Target: DUF1573 domain-containing protein from Bacteroidota

Target sequence: MGKLFLILAFAFLLACNNHEKRQNISVPEKTGAWAMFEIRKEFHNFGTLHDGEIVSYPFWFKNPGEAPLKITGTDTDCGCIQLSVPEYGIAPGDSAYIEVTYNSAGDVGKVIKTITVFANIKEKKIQFHIAADVKNKWIELNN

Starting minibinder sequence: NSETEAIAKAIIEAAKDIIIDFKANRDNPSKELYDALFEAFVALNEILEEVENEELRSEIKELIKIARKLLEDN

Structure prediction before any mutation:
């Protein structure tokens, strides 16, 4: 009873792992099928930061489309932003995240930054935004 | 829910008034007016996460787009 149950549980774990790897790597694209980039939260407010603070936020998204979602490029409006993006395709129905890291050094006051992500979707691209209110010691002392 | 929609409508009306004032002073907006528009932009984005009514969501998204463009141009 126990040994047979352990064997079945082990085989199940191996099948799940192999199945997920195959889906992430080799899902064929149908003619006319599109990936979709579904994101609920397109905005993050970091709030008040002190000059030089480095903060991060994961923008979670889903691919509810019929083709693997591939990120083909990114753009940011300043060198103050670093992105960590998935480097492989996201299978239909799967989720992933883009980690946005913001370095507030050199910014002052209320700022908005735009992140652009290019992908194999009908829209070609999608945008996220972050906001912050960057304080420095000199402004705090004088105001 | 009705409380969330009431809050959203209040934010929408305040944002519209701030946008009108900002456009009237676009060449030289005061710091106070810039800060008000920024806070309206943040509030619109935050309430959008809670609103399910599609007509309200569409109106909020349009105001976000307008406010962002005004803030980025200044």
């Amino acid at each position: 009873m126990g040994k047979l149950f352990l064997i079945l549980a082990f085989a199940f774990l191996l099948a799940c792992n192999n199945h997920e790897k195959r889906q992430n790597i080799s899902v064929p694209e149908k003619t006319g099928a599109w990936a979709m980039f579904e994101i609920r939260k397109e905005f993050h407010n970091f709030g008040t930061l002190h000059d030089g603070e480095i903060v991060s936020y994961p923008f979670w998204f889903k691919n509810p489309g019929e083709a693997p979602l591939k990120i083909t490029g990114t753009d940011t409006d300043c060198g103050c932003i670093q992105l960590s993006v998935p480097e492989y395709g996201i299978a239909p129905g799967d989720s992933a995240y883009i980690e946005v890291t913001y370095n507030s050094a050199g910014d002052v006051g209320k700022v908005i930054k735009t992140i652009t992500v290019f992908a194999n979707i009908k829209e070609k691209k999608i945008q996220f935004h972050i906001a912050a209110d960057v304080k420095n010691k000199w402004i705090e002392l004088n105001n | 829910n009705s409380e969330t929609e009431a809050i959203a409508k209040a934010i929408i009306e305040a944002a519209k008034d701030i946008i009108i004032d900002f456009k009237a002073n676009r060449d030289n907006p005061s710091k106070e007016l810039y800060d008000a528009l920024f806070e309206a932009f943040v509030a619109l984005n935050e309430i959008l996460e809670e609103v399910e009514n599609e007509e309200l969501r569409s109106e909020i998204k349009e105001l976000i787009k307008i406010a962002r463009k005004l803030l980025e141009d200044n």

All structures and outcomes here are computed predictions, and none comes from an experiment.

## Mutant 1: N45L

Binder N45, on helix 2 of the starting design, rests against the target's F43. With leucine in its place, the modelled interface deteriorates sharply, and the starting design remains the parent.

L45 still meets F43 and also reaches target H129, but its neighbors rearrange. Binder F41 trades F43 for H129, binder E46 comes against F43, and binder F38 loses target A131. The hydrogen bond from binder R68 to H129 also disappears. Leucine beside an aromatic ring looks reasonable in isolation, yet here the branched, nonpolar side chain seems to unsettle better contacts around it.

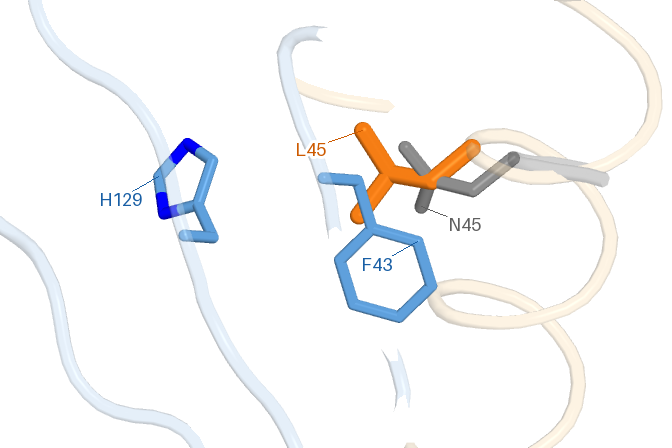
N45L is shown with target F43 and H129, with the old side chain in gray, the new one in orange and target residues in blue. Throughout, dashed lines are the polar contacts of just the one model drawn; the discussion ignores those that don't recur across predictions.

## Mutant 2: D35L

D35, earlier on binder helix 2, lies against target K110. The calculation strongly disfavors leucine here, and the edit is dropped.

The mutant has no reliably predicted binding arrangement, so its contacts cannot be read. Although D35 forms no salt bridge in the parent, its negative charge may complement the nearby lysine, which leucine cannot do.

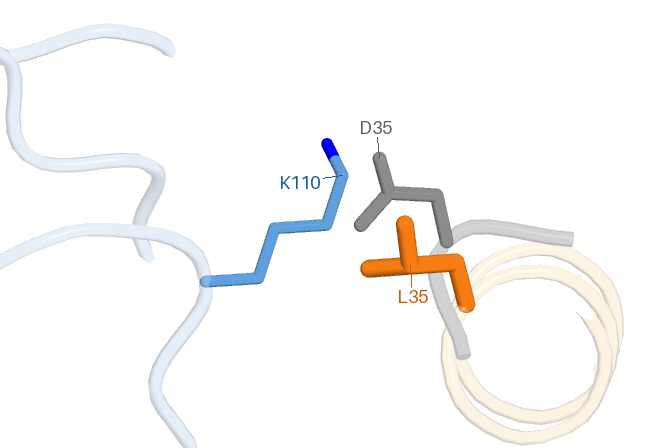
D35L is shown next to target K110.

## Mutant 3: E49Y

Binder E49, at the far end of helix 2, lies along target K41 and forms a salt bridge with it. Exchanging it for tyrosine leaves the modelled interface about level, so the parent keeps E49.

Y49 lies against target R40 and K41 and makes a hydrogen bond to the backbone of target E42. An aromatic ring can cover the long carbon stems of basic side chains, and these new contacts plausibly make up for the lost charge pair.

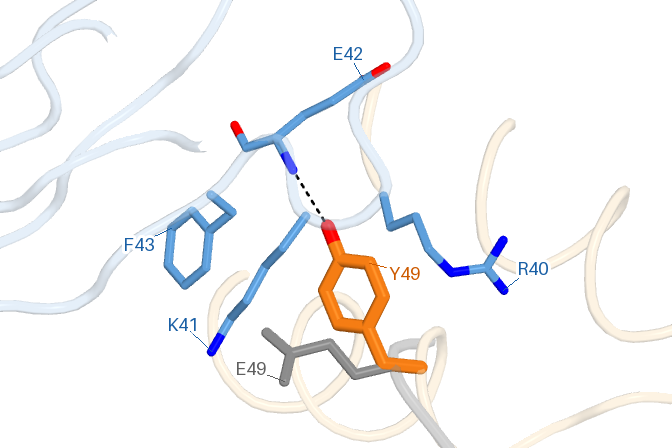
E49Y is shown among target R40, K41, E42 and F43.

## Mutant 4: R26I + E72L

R26 sits in a binder loop with no lasting contact with the target, while E72, on helix 3, makes a hydrogen bond to target T114. The modelled interface improves. This mutant becomes the parent, and both edits are carried forward.

I26 stays clear of the target. L72 gives up the hydrogen bond and settles against target I112, joining binder F38, F41 and L71 around that side chain. Extra nonpolar cover for I112 is the likeliest source of the gain, though the edits arrive together and a contribution from R26I cannot be excluded.

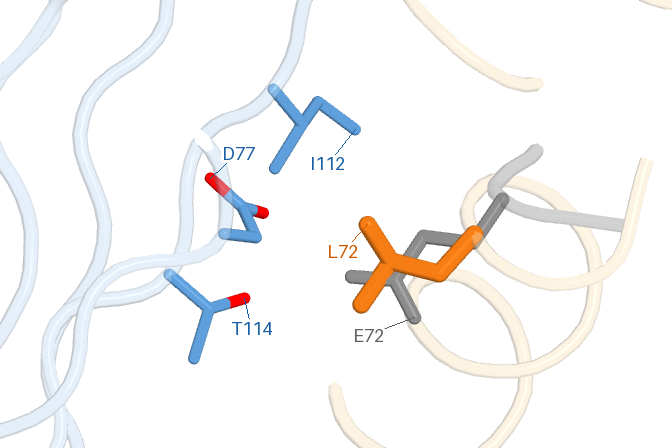
E72L is shown with target D77, I112 and T114.

## Mutant 5: F41Y

On binder helix 2, F41 touches both F43 and I112 of the target. Tyrosine is favored by the calculation, and the new parent carries R26I + F41Y + E72L.

Y41 has the same partners as the phenylalanine, and no new hydrogen bond to the target appears, so the contacts do not explain the gain. One possibility is that the ring preserves the packing while the hydroxyl suits a partly exposed border of the nonpolar patch.

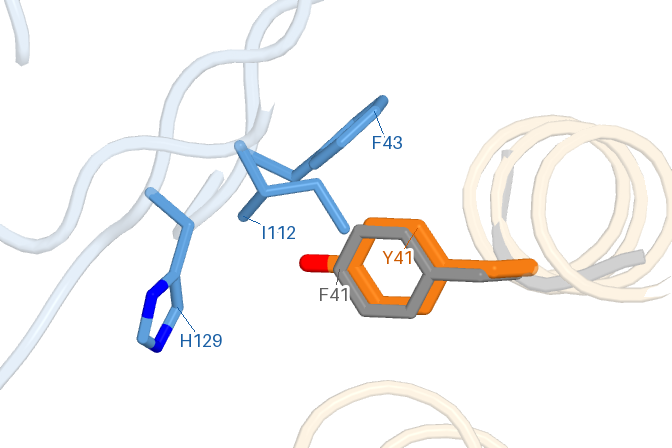
F41Y is shown with target F43, I112 and H129.

## Mutant 6: R68E + L72M

Both edits fall on binder helix 3, where R68 leans on target H129 and hydrogen-bonds to it, and L72 covers target I112. Together they make the modelled interface deteriorate, and neither is kept.

E68 retains both kinds of contact with H129, but M72 leaves I112 and only grazes target D77 and T114. Reduced cover of I112 may account for the decline. The charge reversal at 68 could also matter, since it brings another acidic group into the general vicinity of D77.

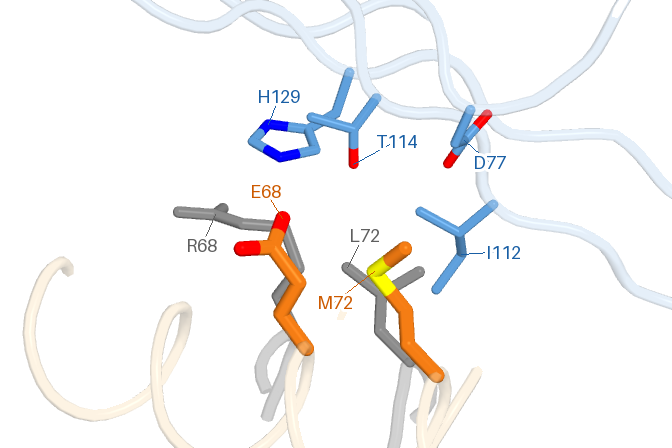
R68E + L72M is shown with target D77, I112, T114 and H129.

## Mutant 7: R68F + L72M

The same binder residues change again: R68, the partner of target H129, and L72, the partner of target I112. This time the calculation finds little difference from the parent, which stays in place.

F68 cannot make the hydrogen bond, but its ring touches both H129 and I112, and M72 now stays on I112. Binder V42 picks up target F43, while binder F38 loses target V111. Because mutants 6 and 7 differ only at 68, phenylalanine is preferred to glutamate there when 72 is methionine. Added nonpolar packing probably offsets the missing hydrogen bond.

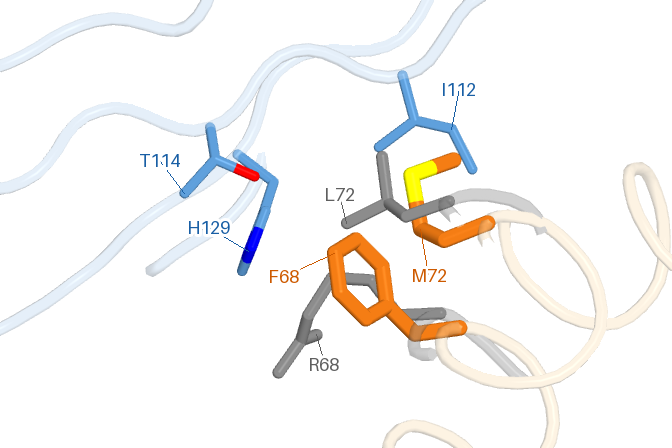
R68F + L72M is shown with target I112, T114 and H129.

## Mutant 8: V51A

V51 lies in the binder loop after helix 2 and has no persistent partner on the target. Trimming it to alanine leaves the modelled interface essentially unchanged, and the edit is not adopted.

A51 just brushes target R40, a contact apparently too marginal to matter.

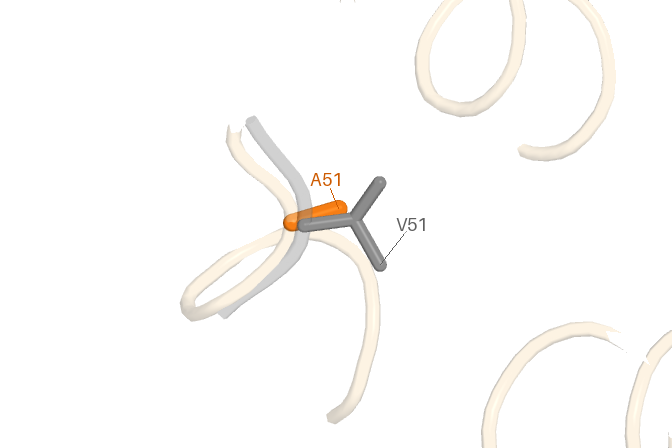
V51A is shown with no target residue close enough to be drawn.

## Mutant 9: Y41F + R68F

Binder Y41, which rests on target F43 and I112, reverts to phenylalanine, and binder R68, hydrogen-bonded to target H129, becomes phenylalanine too. The pair is heavily disfavored by the calculation, so the parent stands.

F41 touches F43, I112 and H129, and F68 also touches I112 and H129. Binder V42 gains F43, but binder L72 loses I112. The two rings may crowd the same patch and displace the leucine. The reversion undoes the favored edit of mutant 5, and F68 is tolerated alongside Y41 and M72 in mutant 7, so the loss cannot be pinned on R68F alone.

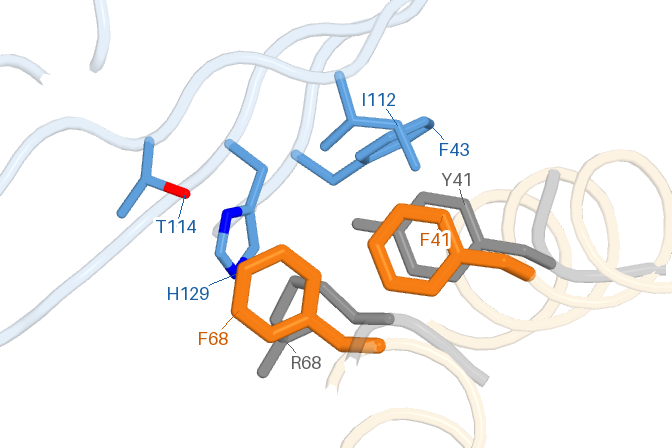
Y41F + R68F is shown with target F43, I112, T114 and H129.

## Mutant 10: F38I + N45Q

Binder F38, on helix 2, spreads across target K110, V111, I112 and A131, and binder N45 touches target F43. The modelled interface deteriorates severely, and both edits are discarded.

The prediction no longer settles on a dependable complex. Isoleucine is nonpolar, but it lacks the broad, flat face of phenylalanine and may be unable to span these strand residues. The longer glutamine could separately disturb the fit at 45, and the two effects cannot be told apart.

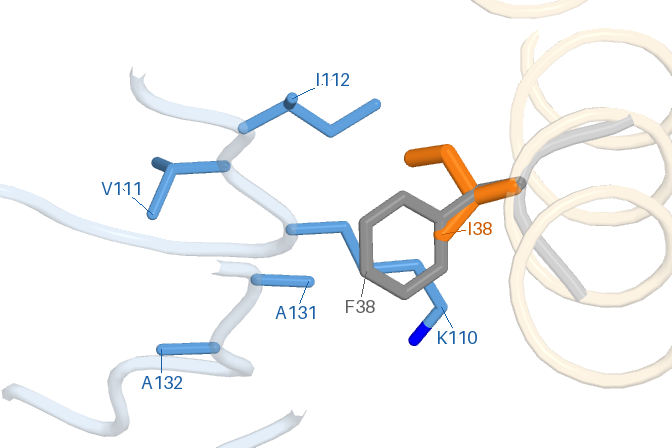
F38I is shown with target K110, V111, I112, A131 and A132, with the mutant laid onto the parent's pose.

## Mutant 11: D21E

D21 belongs to binder helix 1 and makes no regular contact with the target. Glutamate is neither favored nor disfavored, and the parent retains D21.

E21 does not engage the target either. Lengthening a side chain away from the interface while keeping its charge would be expected to do little.

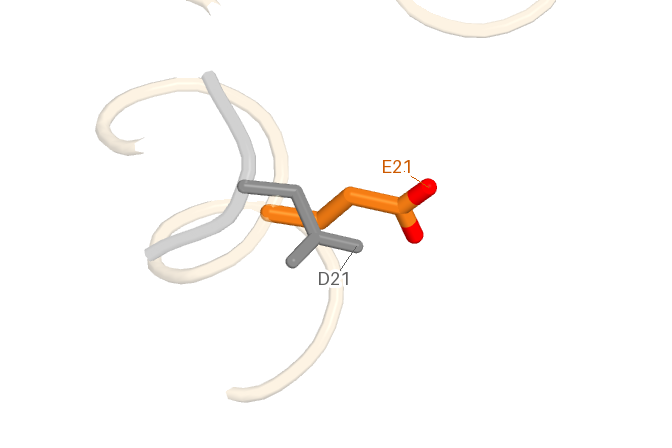
D21E is shown with no target residue near enough to appear.

## Mutant 12: V51T

The binder's loop residue V51, with no stable target contact, now becomes threonine. The modelled interface holds steady, and the edit is set aside.

T51 is similar in shape to valine but more polar, and it finds no consistent partner. Together with V51A, this suggests that the site asks little of position 51.

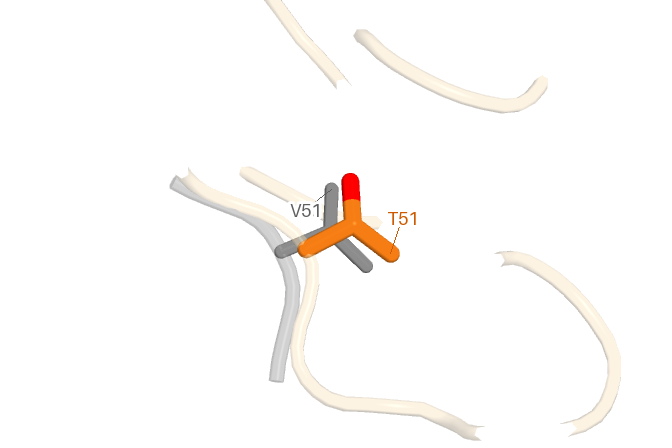
V51T is shown without target residues, as none lies close enough.

## Mutant 13: F38Q

Binder F38, whose ring covers target K110, V111, I112 and A131, is changed on its own to glutamine. The calculation disfavors this by a wide margin, and F38 stays.

The binder can no longer be placed on the target with confidence. With no accompanying edit, the loss belongs to position 38. A flexible, polar amide is probably a poor substitute for a ring lying on nonpolar side chains and the stem of a lysine.

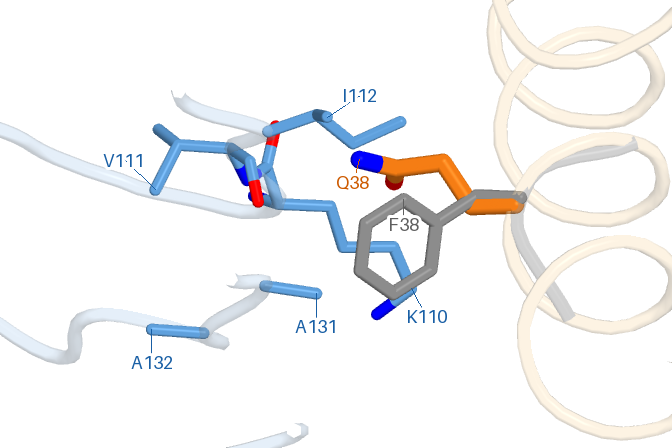
F38Q is overlaid on the parent's pose beside target K110, V111, I112, A131 and A132.

## Mutant 14: F38L + L72Y

Binder F38 and L72 both touch target I112, with F38 also reaching K110, V111 and A131. Putting leucine at 38 and tyrosine at 72 causes a steep deterioration of the modelled interface, and the parent is retained.

No trustworthy bound arrangement emerges. Leucine keeps the nonpolar character at 38 but may cover too little surface, as suspected for isoleucine. Tyrosine might also be too bulky at 72, although it is not examined alone.

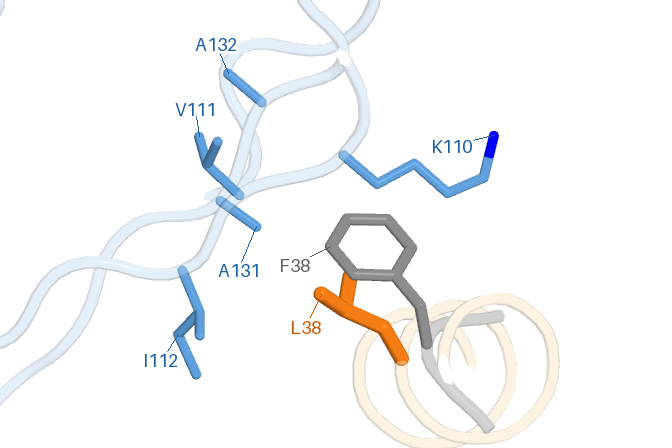
F38L is shown with target K110, V111, I112, A131 and A132.

## Mutant 15: F38E + E49R

Binder F38 sits on the target patch from K110 to I112 and on A131, while binder E49 forms the salt bridge with target K41. This combination is strongly disfavored, and neither edit goes forward.

The position of the binder is again uncertain. Glutamate at 38 would put a charge on a largely nonpolar surface, and arginine at 49 would face the like charges of target K41 and R40. Given mutant 13, losing the ring could be enough, so the cost of E49R remains unknown.

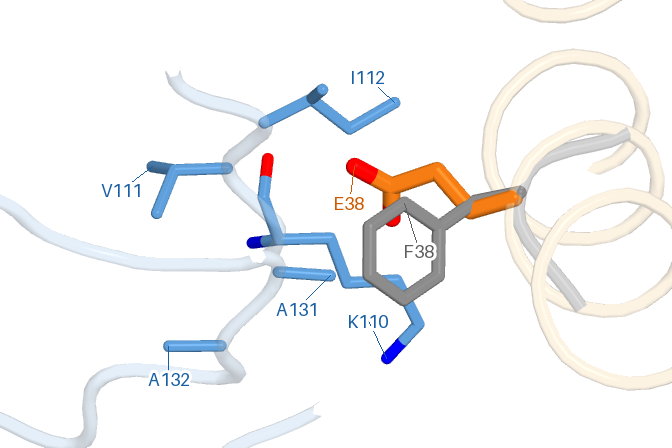
F38E is shown with target K110, V111, I112, A131 and A132, with the mutant superimposed on the parent's pose.

## Mutant 16: E13A + K65D

Neither E13 on binder helix 1 nor K65 on helix 3 has a sustained contact with the target. The modelled interface comes out much the same, and the parent is not replaced.

A13 and D65 also remain out of contact, which probably explains why removing one charge and reversing another has so little net effect.

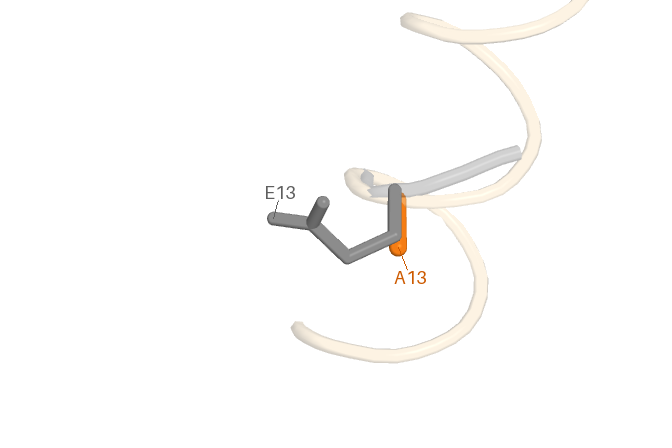
E13A is shown with no target residue within drawing distance.

## Mutant 17: Y41V + L71M

Binder Y41 spans target F43 and I112, and binder L71 touches I112 from helix 3. With both changed, the modelled interface deteriorates greatly, and the edits are rejected.

V41 keeps I112 but no longer reaches F43, while M71 stays on I112. Binder R68 comes against I112 and loses its hydrogen bond to target H129, and binder L72 slips off I112. Removing the large ring probably lets the surrounding side chains shift, though the methionine may share responsibility.

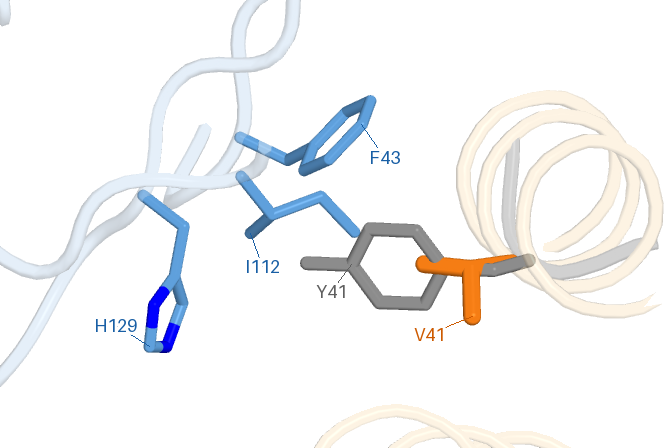
Y41V is shown with target F43, I112 and H129.

## The best design and what the target wants

The best design is mutant 5, carrying R26I + F41Y + E72L. Its modelled interface is confidently predicted and much improved over that of the starting design.

Final sequence: NSETEAIAKAIIEAAKDIIIDFKANIDNPSKELYDALFEAYVALNEILEEVENEELRSEIKELIKIARKLLLDN

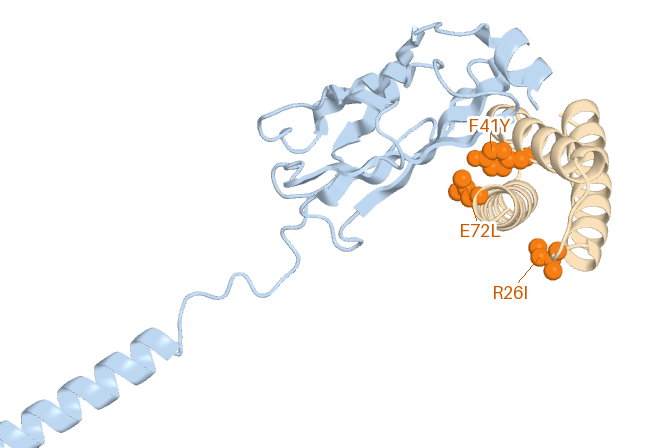
The whole final complex is shown with the target in pale blue, the binder in pale orange and the side chains that differ from the start as orange spheres.

The predictions favor a binder whose helices 2 and 3 cover the target's strands around I112 and F43 with well-fitted nonpolar side chains. Binder F38 appears central: every mutant replacing it loses a dependable complex, though only glutamine is examined alone. Position 41 favors an aromatic ring that spans F43 and I112, with tyrosine ahead of phenylalanine. Leucines at 71 and 72 complete the cover of I112, and the best design uses this packing in place of the hydrogen bond to target T114.

Around that core, the calculations favor keeping polar residues on the binder: D35 beside target K110, N45 against target F43, R68 on target H129, and E49 paired with target K41. Tyrosine does about as well at 49, as does phenylalanine at 68 when accompanied by Y41 and M72. The edits tried at binder positions 13, 21, 51 and 65 make little difference.

The predictions argue against leucine at 35 or 45, against losing the ring at 38 or 41, and against combinations that pull residue 72 off I112, such as E68 with M72 or F41 with F68. Added hydrophobicity seems to help only where it fits without displacing its neighbors.